# Design review: a nanobody against a ribosome silencing factor

The target was the ribosome silencing factor from *Victivallis*.

Target sequence: MENMTEKKKISSAELADFCAACALEKKAENVLKIHVGPASSIADWFVISTANSEPQLRALVSFTERELREKFQLRPLSQTGESVSGWMVLDFGNVIVHFMTPETRDRYNLEGLWGEKPAEEALHKLAGNRA

Starting nanobody, numbered sequentially: QVQLVESGGGLVQAGGSLRLSCVVSGSISGLTILGWYRQAPGKQRELVAAISSGGRTNYVDSVKGRFTISKDNAKKTVYLQMNSLKPEDTADYFCNLVDLAHPDDDVWGQGTQVTVSS

In silico complex, binder last:
């Protein structure tokens, strides 16, 4: 898997921190960074946040994509999911960013299956220094 | 196309055991969650147990210590071992698969009925 960070070098941990910061700036809830990279994982980090409406999901995706493009000249490898489903994903290779409605987030419990602790509201403040 | 086929449900006396199986057909790769959900008459469907592709598990409190989710990657099968069954475990049990790279394409099986008699 190729990371498109060549022009501006950014580690996967720094990328995850920046994605979490974008979610917080657009008032997403329960922003969480999870280190998921056991052997041969496709990704190193999940960044998970909660949006309370379809328009907020779309705004989070658009804002995050634009900020990464403008600041780091990074574009996602793919964007999947639909706002009507309550789950949208930006795949940056080593970092996968999940935006979910509360219902979808509770159903799939990504933090319980991949993370240590759910609902770290201060994740933005902590994330880059603990990777 | 990914498909899920459950089996192993049936009628069992309280205190007994059943093992449910969910066979995954089709091509999957990447990070996934396989889970068992149940729905009792008149109730909402609820998570029972889940297992990530990395092997970590999660359970609802009411089944901890009695139920075990496991997988066999070679057989593309997820199991739910249900021990010490109680009448309140009576429900339709459904297998679910989510591919985290394509979350809008989650898959459900058709379900298998578990009935626990007193």
């Amino acid at each position: 898997m190729e990371n498109m960070t060549e022009k501006k070098k950014i580690s996967s941990a720094e990328l995850a921190d920046f994605c979490a910061a974008c979610a917080l700036e657009k008032k997403a809830e329960n922003v969480l960074k999870i280190h998921v990279g056991p052997a041969s994982s496709i990704a190193d980090w999940f960044v998970i946040s909660t949006a309370n409406s379809e328009p907020q999901l779309r705004a989070l995706v658009s804002f995050t994509e634009r900020e990464l493009r403008e600041k780091f000249q990074l574009r996602p490898l793919s964007q999947t999911g639909e706002s009507v489903s309550g789950w949208m994903v930006l795949d940056f290779g080593n970092v996968i960013v999940h935006f979910m409605t509360p219902e979808t987030r509770d159903r799939y419990n990504l933090e319980g299956l991949w993370g240590e602790k759910p609902a770290e509201e201060a994740l933005h403040k902590l994330a880059g220094n603990r990777a | 196309q990914v498909q899920l086929v459950e089996s192993g449900g049936g009628l069992v006396q309280a205190g007994g055991s059943l093992r449910l199986s969910c066979v995954v057909s089709g091509s999957i790769s990447g990070l996934t969650i396989l889970g068992w959900y149940r729905q009792a008459p008149g109730k909402q469907r609820e998570l029972v147990a889940a297992i990530s592709s990395g092997g970590r598990t999660n359970y609802v409190d009411s089944v901890k210590g009695r139920f075990t989710i496991s997988k066999d990657n070679a057989k593309k099968t997820v199991y739910l071992q249900m021990n010490s069954l109680k009448p309140e475990d009576t429900a339709d049990y459904f297998c679910n698969l989510v591919d985290l790279a394509h979350p809008d394409d989650d898959v459900w099986g058709q379900g298998t009925q578990v009935t626990v008699s007193s």

All structures and binding changes described here were computed, not measured.

## Design 1: G30I+I33V

In CDR1, Gly30 became isoleucine and Ile33 became valine. Neither had assignable contacts, because the starting nanobody could not be placed reliably on the target. According to the prediction, this variant bound worse than the start, which remained the incumbent. Its placement was also uncertain, leaving the decline unexplained.

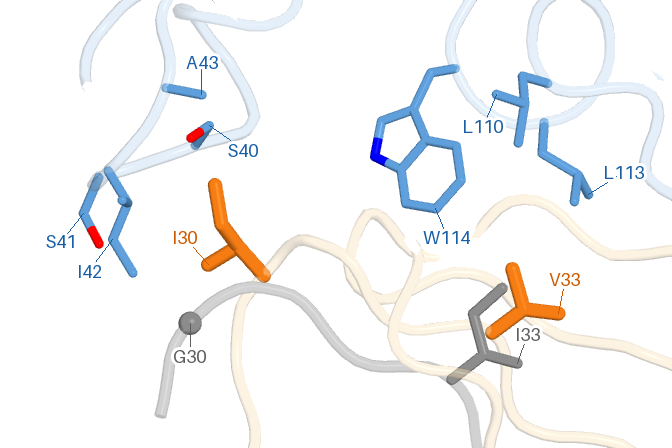
G30I+I33V near target Ile42, Leu113 and Trp114, with old side chains gray, new ones orange and target residues blue. Here and below, any dashes link polar atoms that lie close in one sampled model; the text follows the consensus of the predictions, so the two can differ.

## Design 2: A50R

Arginine replaced the small Ala50 of CDR2, which had no established partner. The modelled grip was about as tight as before, and the substitution was dropped. No dependable binding mode emerged.

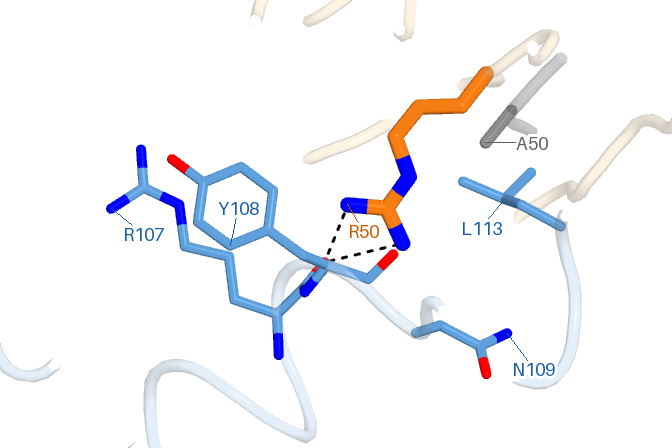
A50R beside target Arg107, Tyr108, Asn109 and Leu113.

## Design 3: D106W

In CDR3, Asp106, its contacts likewise unknown, traded its charge for a large aromatic ring. Predicted engagement likely faded, so aspartate stayed. The complex remained too uncertain to suggest why.

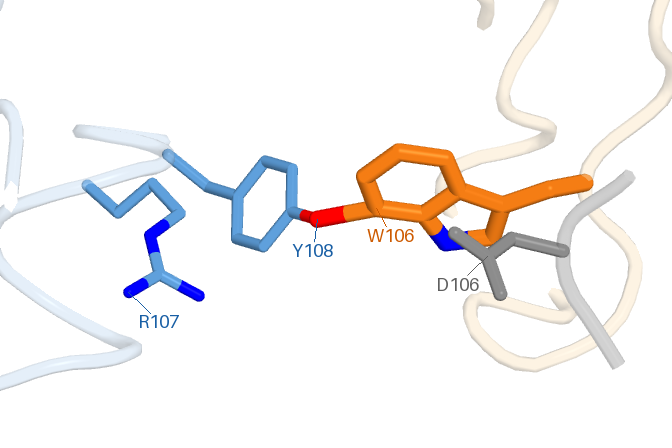
D106W with target Arg107 and Tyr108.

## Design 4: G54I

Gly54 in CDR2, also without a known partner, became isoleucine. As modelled, this appeared to enhance binding greatly, and the design became the incumbent. The nanobody now had a credible position, with Ile54 against target Ala39 and Trp114. A branched hydrophobic side chain probably supplied an anchor on this nonpolar patch that glycine could not.

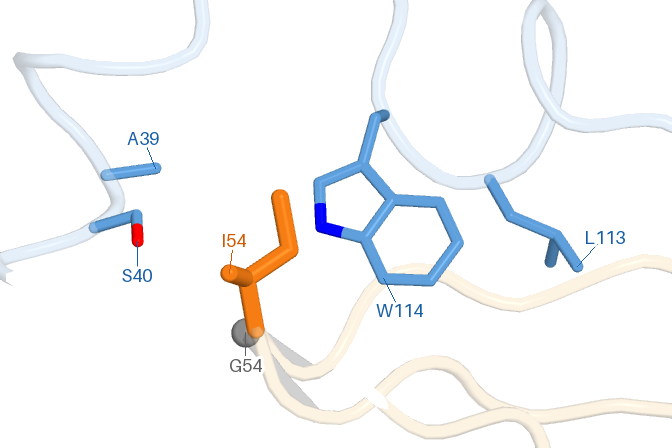
G54I among target Ala39, Ser40, Leu113 and Trp114.

## Design 5: R56Y

Tyrosine replaced CDR2 Arg56, which had rested on target Leu113 and Trp114 and hydrogen-bonded to the backbone of Trp114 and Gly115. The predicted effect on binding, judged against the incumbent, was a large reduction, and the design was set aside. The nanobody lost its defined placement, possibly because it still depended on those hydrogen bonds.

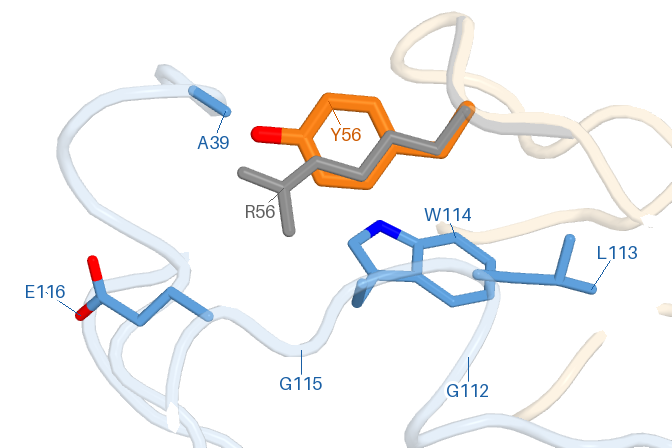
R56Y laid onto the earlier pose, near target Leu113, Trp114 and Gly115.

## Design 6: R56Y+P103I

The same tyrosine was paired with isoleucine at CDR3 position 103, where proline had touched target Gly81, Trp87 and Val89. The prediction had this variant binding better than the incumbent, and both substitutions were kept.

Tyr56 lay against target Leu113 and Gly115. Ile103 retained proline's partners and added packing and a backbone hydrogen bond with target Thr80, while binder Leu100 gained a backbone bond to target His98. Since only P103I separated this design from the previous one, it accounted for the rescue, perhaps by seating CDR3 more firmly on the target's strands. Whether tyrosine itself helped remained unknown.

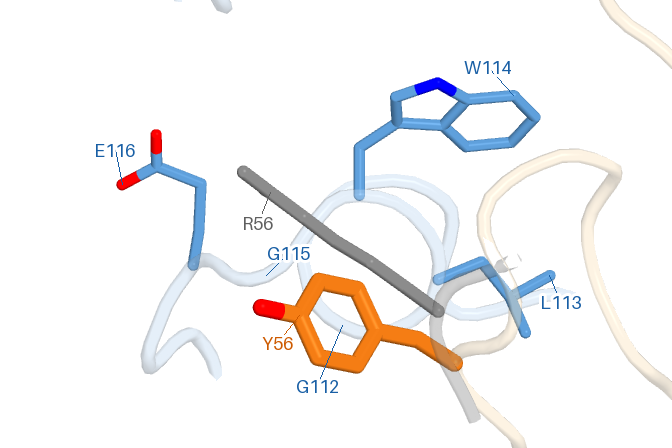
R56Y alongside target Leu113, Trp114 and Gly115.

## Design 7: L100V

CDR3 Leu100, nestled among target Phe46, Trp87, His98, Leu110 and Trp114, was shortened to valine. The computed grip was tighter than before, making this the incumbent. Val100 touched the same residues, though without the backbone bond. Binder Ala101 reached target Ile96, and binder Leu31 shifted from target Val36 and Ser40 to Ile42. The smaller side chain may have let the loops settle better around this aromatic pocket.

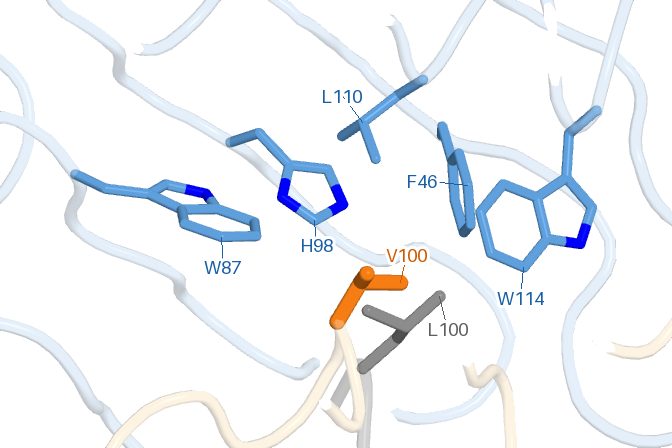
L100V amid target Phe46, Trp87, His98, Leu110 and Trp114.

## Design 8: L31K+S53F

Lysine replaced CDR1 Leu31, which had contacted target Ile42, Phe46 and Trp114, and phenylalanine replaced CDR2 Ser53, which had grazed Trp114. Engagement likely faded sharply in the model, and neither was kept. Lys31 reached only target Ile96, Phe53 found no stable partner, and binder Ile54 left target Ala39. A charge in a hydrophobic patch was a plausible cause, although the two effects could not be separated.

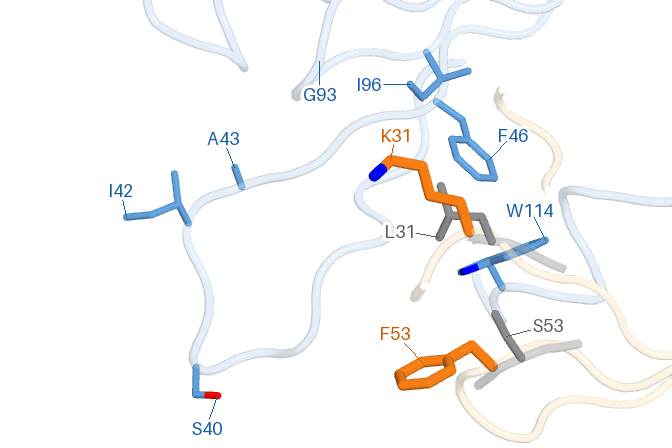
L31K+S53F near target Ile42, Phe46, Ile96 and Trp114.

## Design 9: S52T+I103M

Threonine replaced CDR2 Ser52, which had touched target Leu113 and Trp114 and hydrogen-bonded to the Leu113 backbone. Methionine replaced binder Ile103, the neighbour of target Thr80, Gly81, Trp87 and Val89. The modelled pair appeared to impair binding severely and was discarded. No reliable complex remained, so crowding at 52 and lost branching at 103 were only candidate explanations.

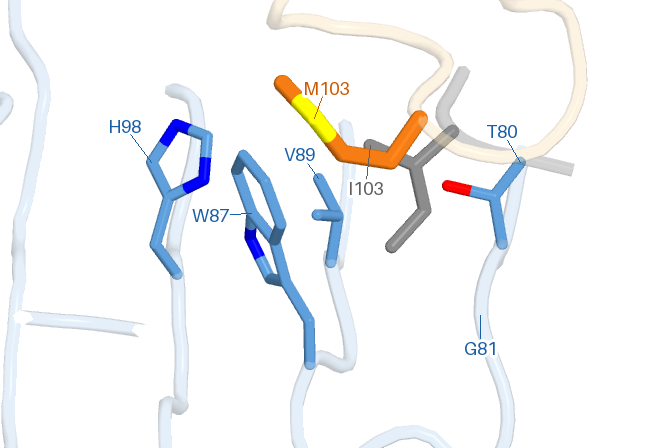
I103M with target Thr80, Gly81, Trp87 and Val89.

## Design 10: S52T+Y56H

S52T was combined with histidine in place of Tyr56, which by then spanned target Leu113, Trp114, Gly115 and Lys117. Against the incumbent, the effect was a large reduction in predicted binding, and both were dropped. Thr52 kept its packing but lost the bond to the target's Leu113 backbone, while His56 bonded there but lost tyrosine's broad coverage. Binder Asn58 also parted from target Asn109. Either substitution could have unsettled CDR2.

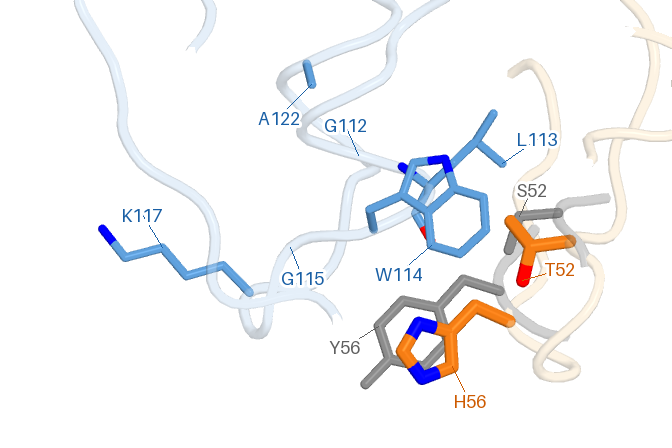
S52T+Y56H beside target Leu113, Trp114, Gly115 and Lys117.

## Design 11: L31Y

Binder Leu31, next to target Ile42, Phe46 and Trp114, became tyrosine. According to the prediction, the variant bound far worse than the incumbent, so leucine stayed. The nanobody could no longer be placed with confidence. Together with the lysine design, this suggested a site unsuited to longer, more polar side chains.

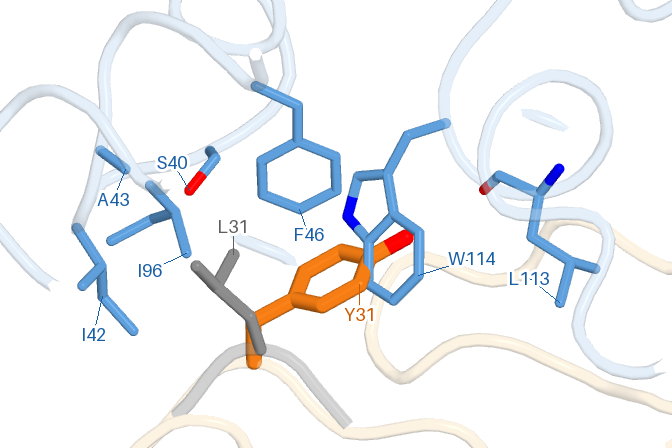
L31Y laid onto the earlier pose, near target Ile42, Phe46 and Trp114.

## Design 12: S53I

Isoleucine replaced binder Ser53, at the edge of target Trp114. The expected grip was much looser than before, and serine was retained. Ile53 made no lasting contact, and binder Leu31, Tyr56 and Val100 lost target Trp114, Lys117 and Leu110, respectively. The added bulk probably disturbed the surrounding loops while offering nothing in return.

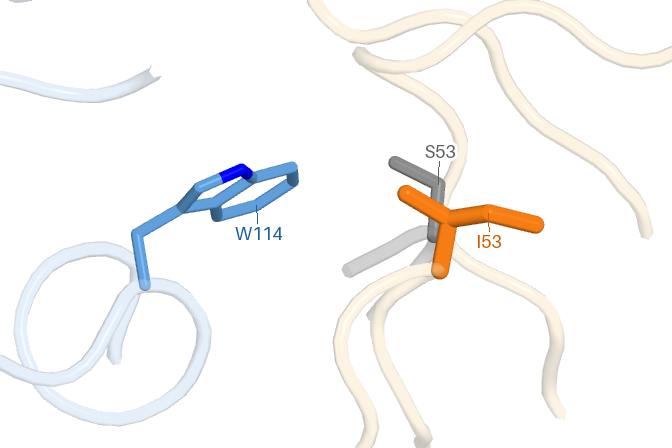
S53I next to target Trp114.

## Design 13: A101R+I103P

In CDR3, arginine replaced Ala101, which had touched target Ile96, and Ile103, which lay across target Thr80, Gly81, Trp87 and Val89, reverted to proline. Predicted engagement likely intensified, and the pair entered the incumbent.

Arg101 kept the Ile96 contact, formed a salt bridge with target Asp91 and hydrogen-bonded to the backbone of target Ile42 and Gly93. Its own backbone bonded to target Thr80, as that of Ile103 had, while Pro103 still met Trp87 and Val89. This network may explain why proline was now compatible with Tyr56, though arginine was never tested alone.

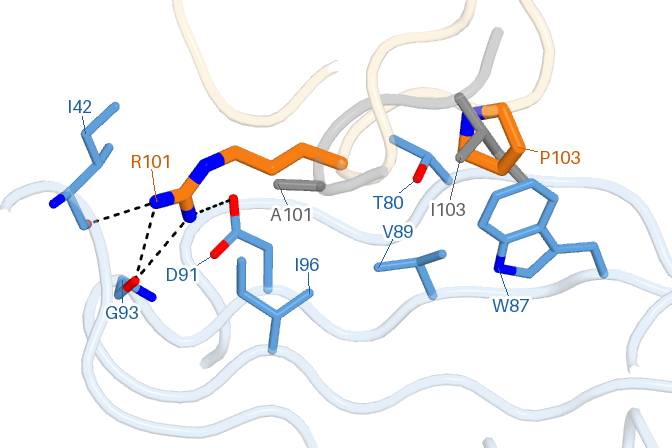
A101R+I103P among target Ile42, Thr80, Trp87, Val89 and Asp91.

## Design 14: G30R+A50P

Binder Gly30 and Ala50, which had only brushed target Ile42 and Leu113 respectively, became arginine and proline. In the model, this appeared to impair binding greatly, and the incumbent stood. Arg30 bonded to the backbone of target Ala39 and Ser40, and Pro50 met Leu113. However, binder Leu31 lost target Trp114, and binder Asn58 and Arg101 lost hydrogen bonds to target Asn109 and Ile42. The new contacts seemingly displaced more valuable ones.

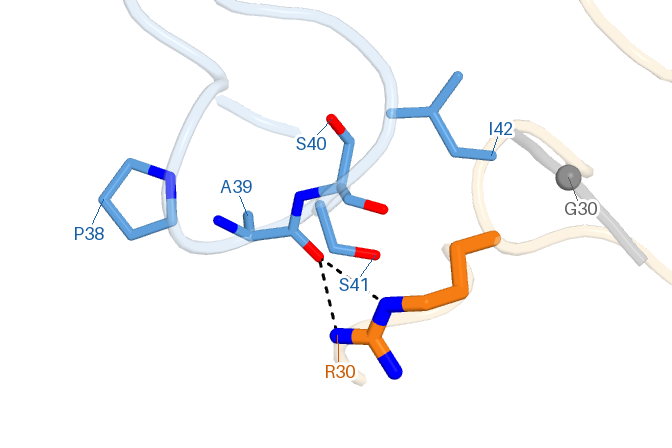
G30R near target Ala39, Ser40 and Ile42.

## Design 15: I33T+S53I

Threonine replaced CDR1 Ile33, which had pressed against target Leu113 and Trp114, and the peripheral Ser53 again became isoleucine. The computed effect on binding was a large reduction, and neither was adopted. Ile53 now reached target Trp114, but Thr33 scarcely met isoleucine's former partners, and binder Val100 lost Trp114. Reduced hydrophobic cover may have contributed, though S53I had already fared badly alone.

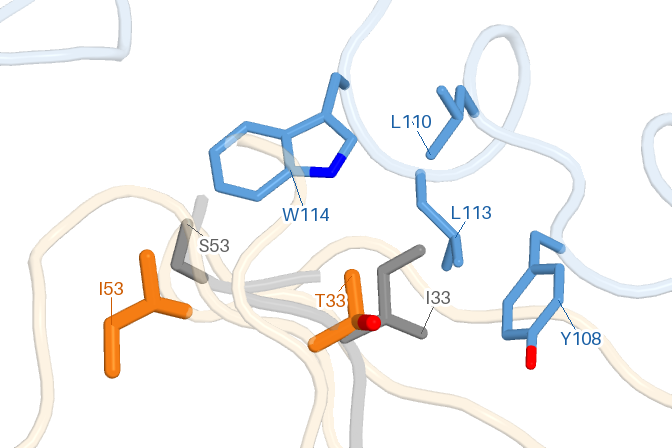
I33T+S53I with target Leu110, Leu113 and Trp114.

## The final design

Design 13 was the best overall and was predicted to bind far better than the start, with a confidently modelled interface. It carried G54I+R56Y+L100V+A101R.

Final sequence: QVQLVESGGGLVQAGGSLRLSCVVSGSISGLTILGWYRQAPGKQRELVAAISSIGYTNYVDSVKGRFTISKDNAKKTVYLQMNSLKPEDTADYFCNLVDVRHPDDDVWGQGTQVTVSS

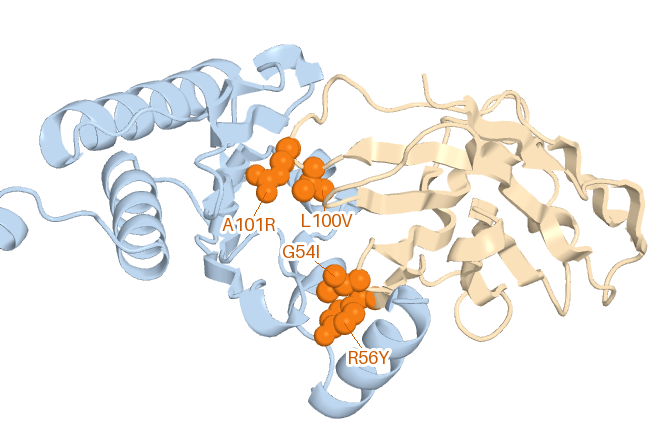
The final complex, with the target pale blue, the binder pale orange and side chains that differ from the start as orange spheres.

## What the target wanted

The predictions favored hydrophobic cover around target Leu113 and Trp114, supplied by binder Leu31, Ile33, Ile54 and Tyr56, with a compact valine at 100 reaching target Phe46 and Trp87. Ile54 had the clearest individual support.

Along the target's strands, they favored binder Arg101 paired with target Asp91, a CDR3 backbone bond to target Thr80, and proline or isoleucine at 103, depending on the other substitutions. Binder Ser52 and Asn58 provided hydrogen bonds, while the untested Tyr37, Leu47 and Val98 covered target Arg107 and Tyr108.

The predictions argued against tyrosine at binder position 31, bulk at 53 and R56Y without support from CDR3. L31K, I33T, S52T, Y56H, I103M, G30R and A50P also warranted caution, although each appeared only in unfavorable pairs.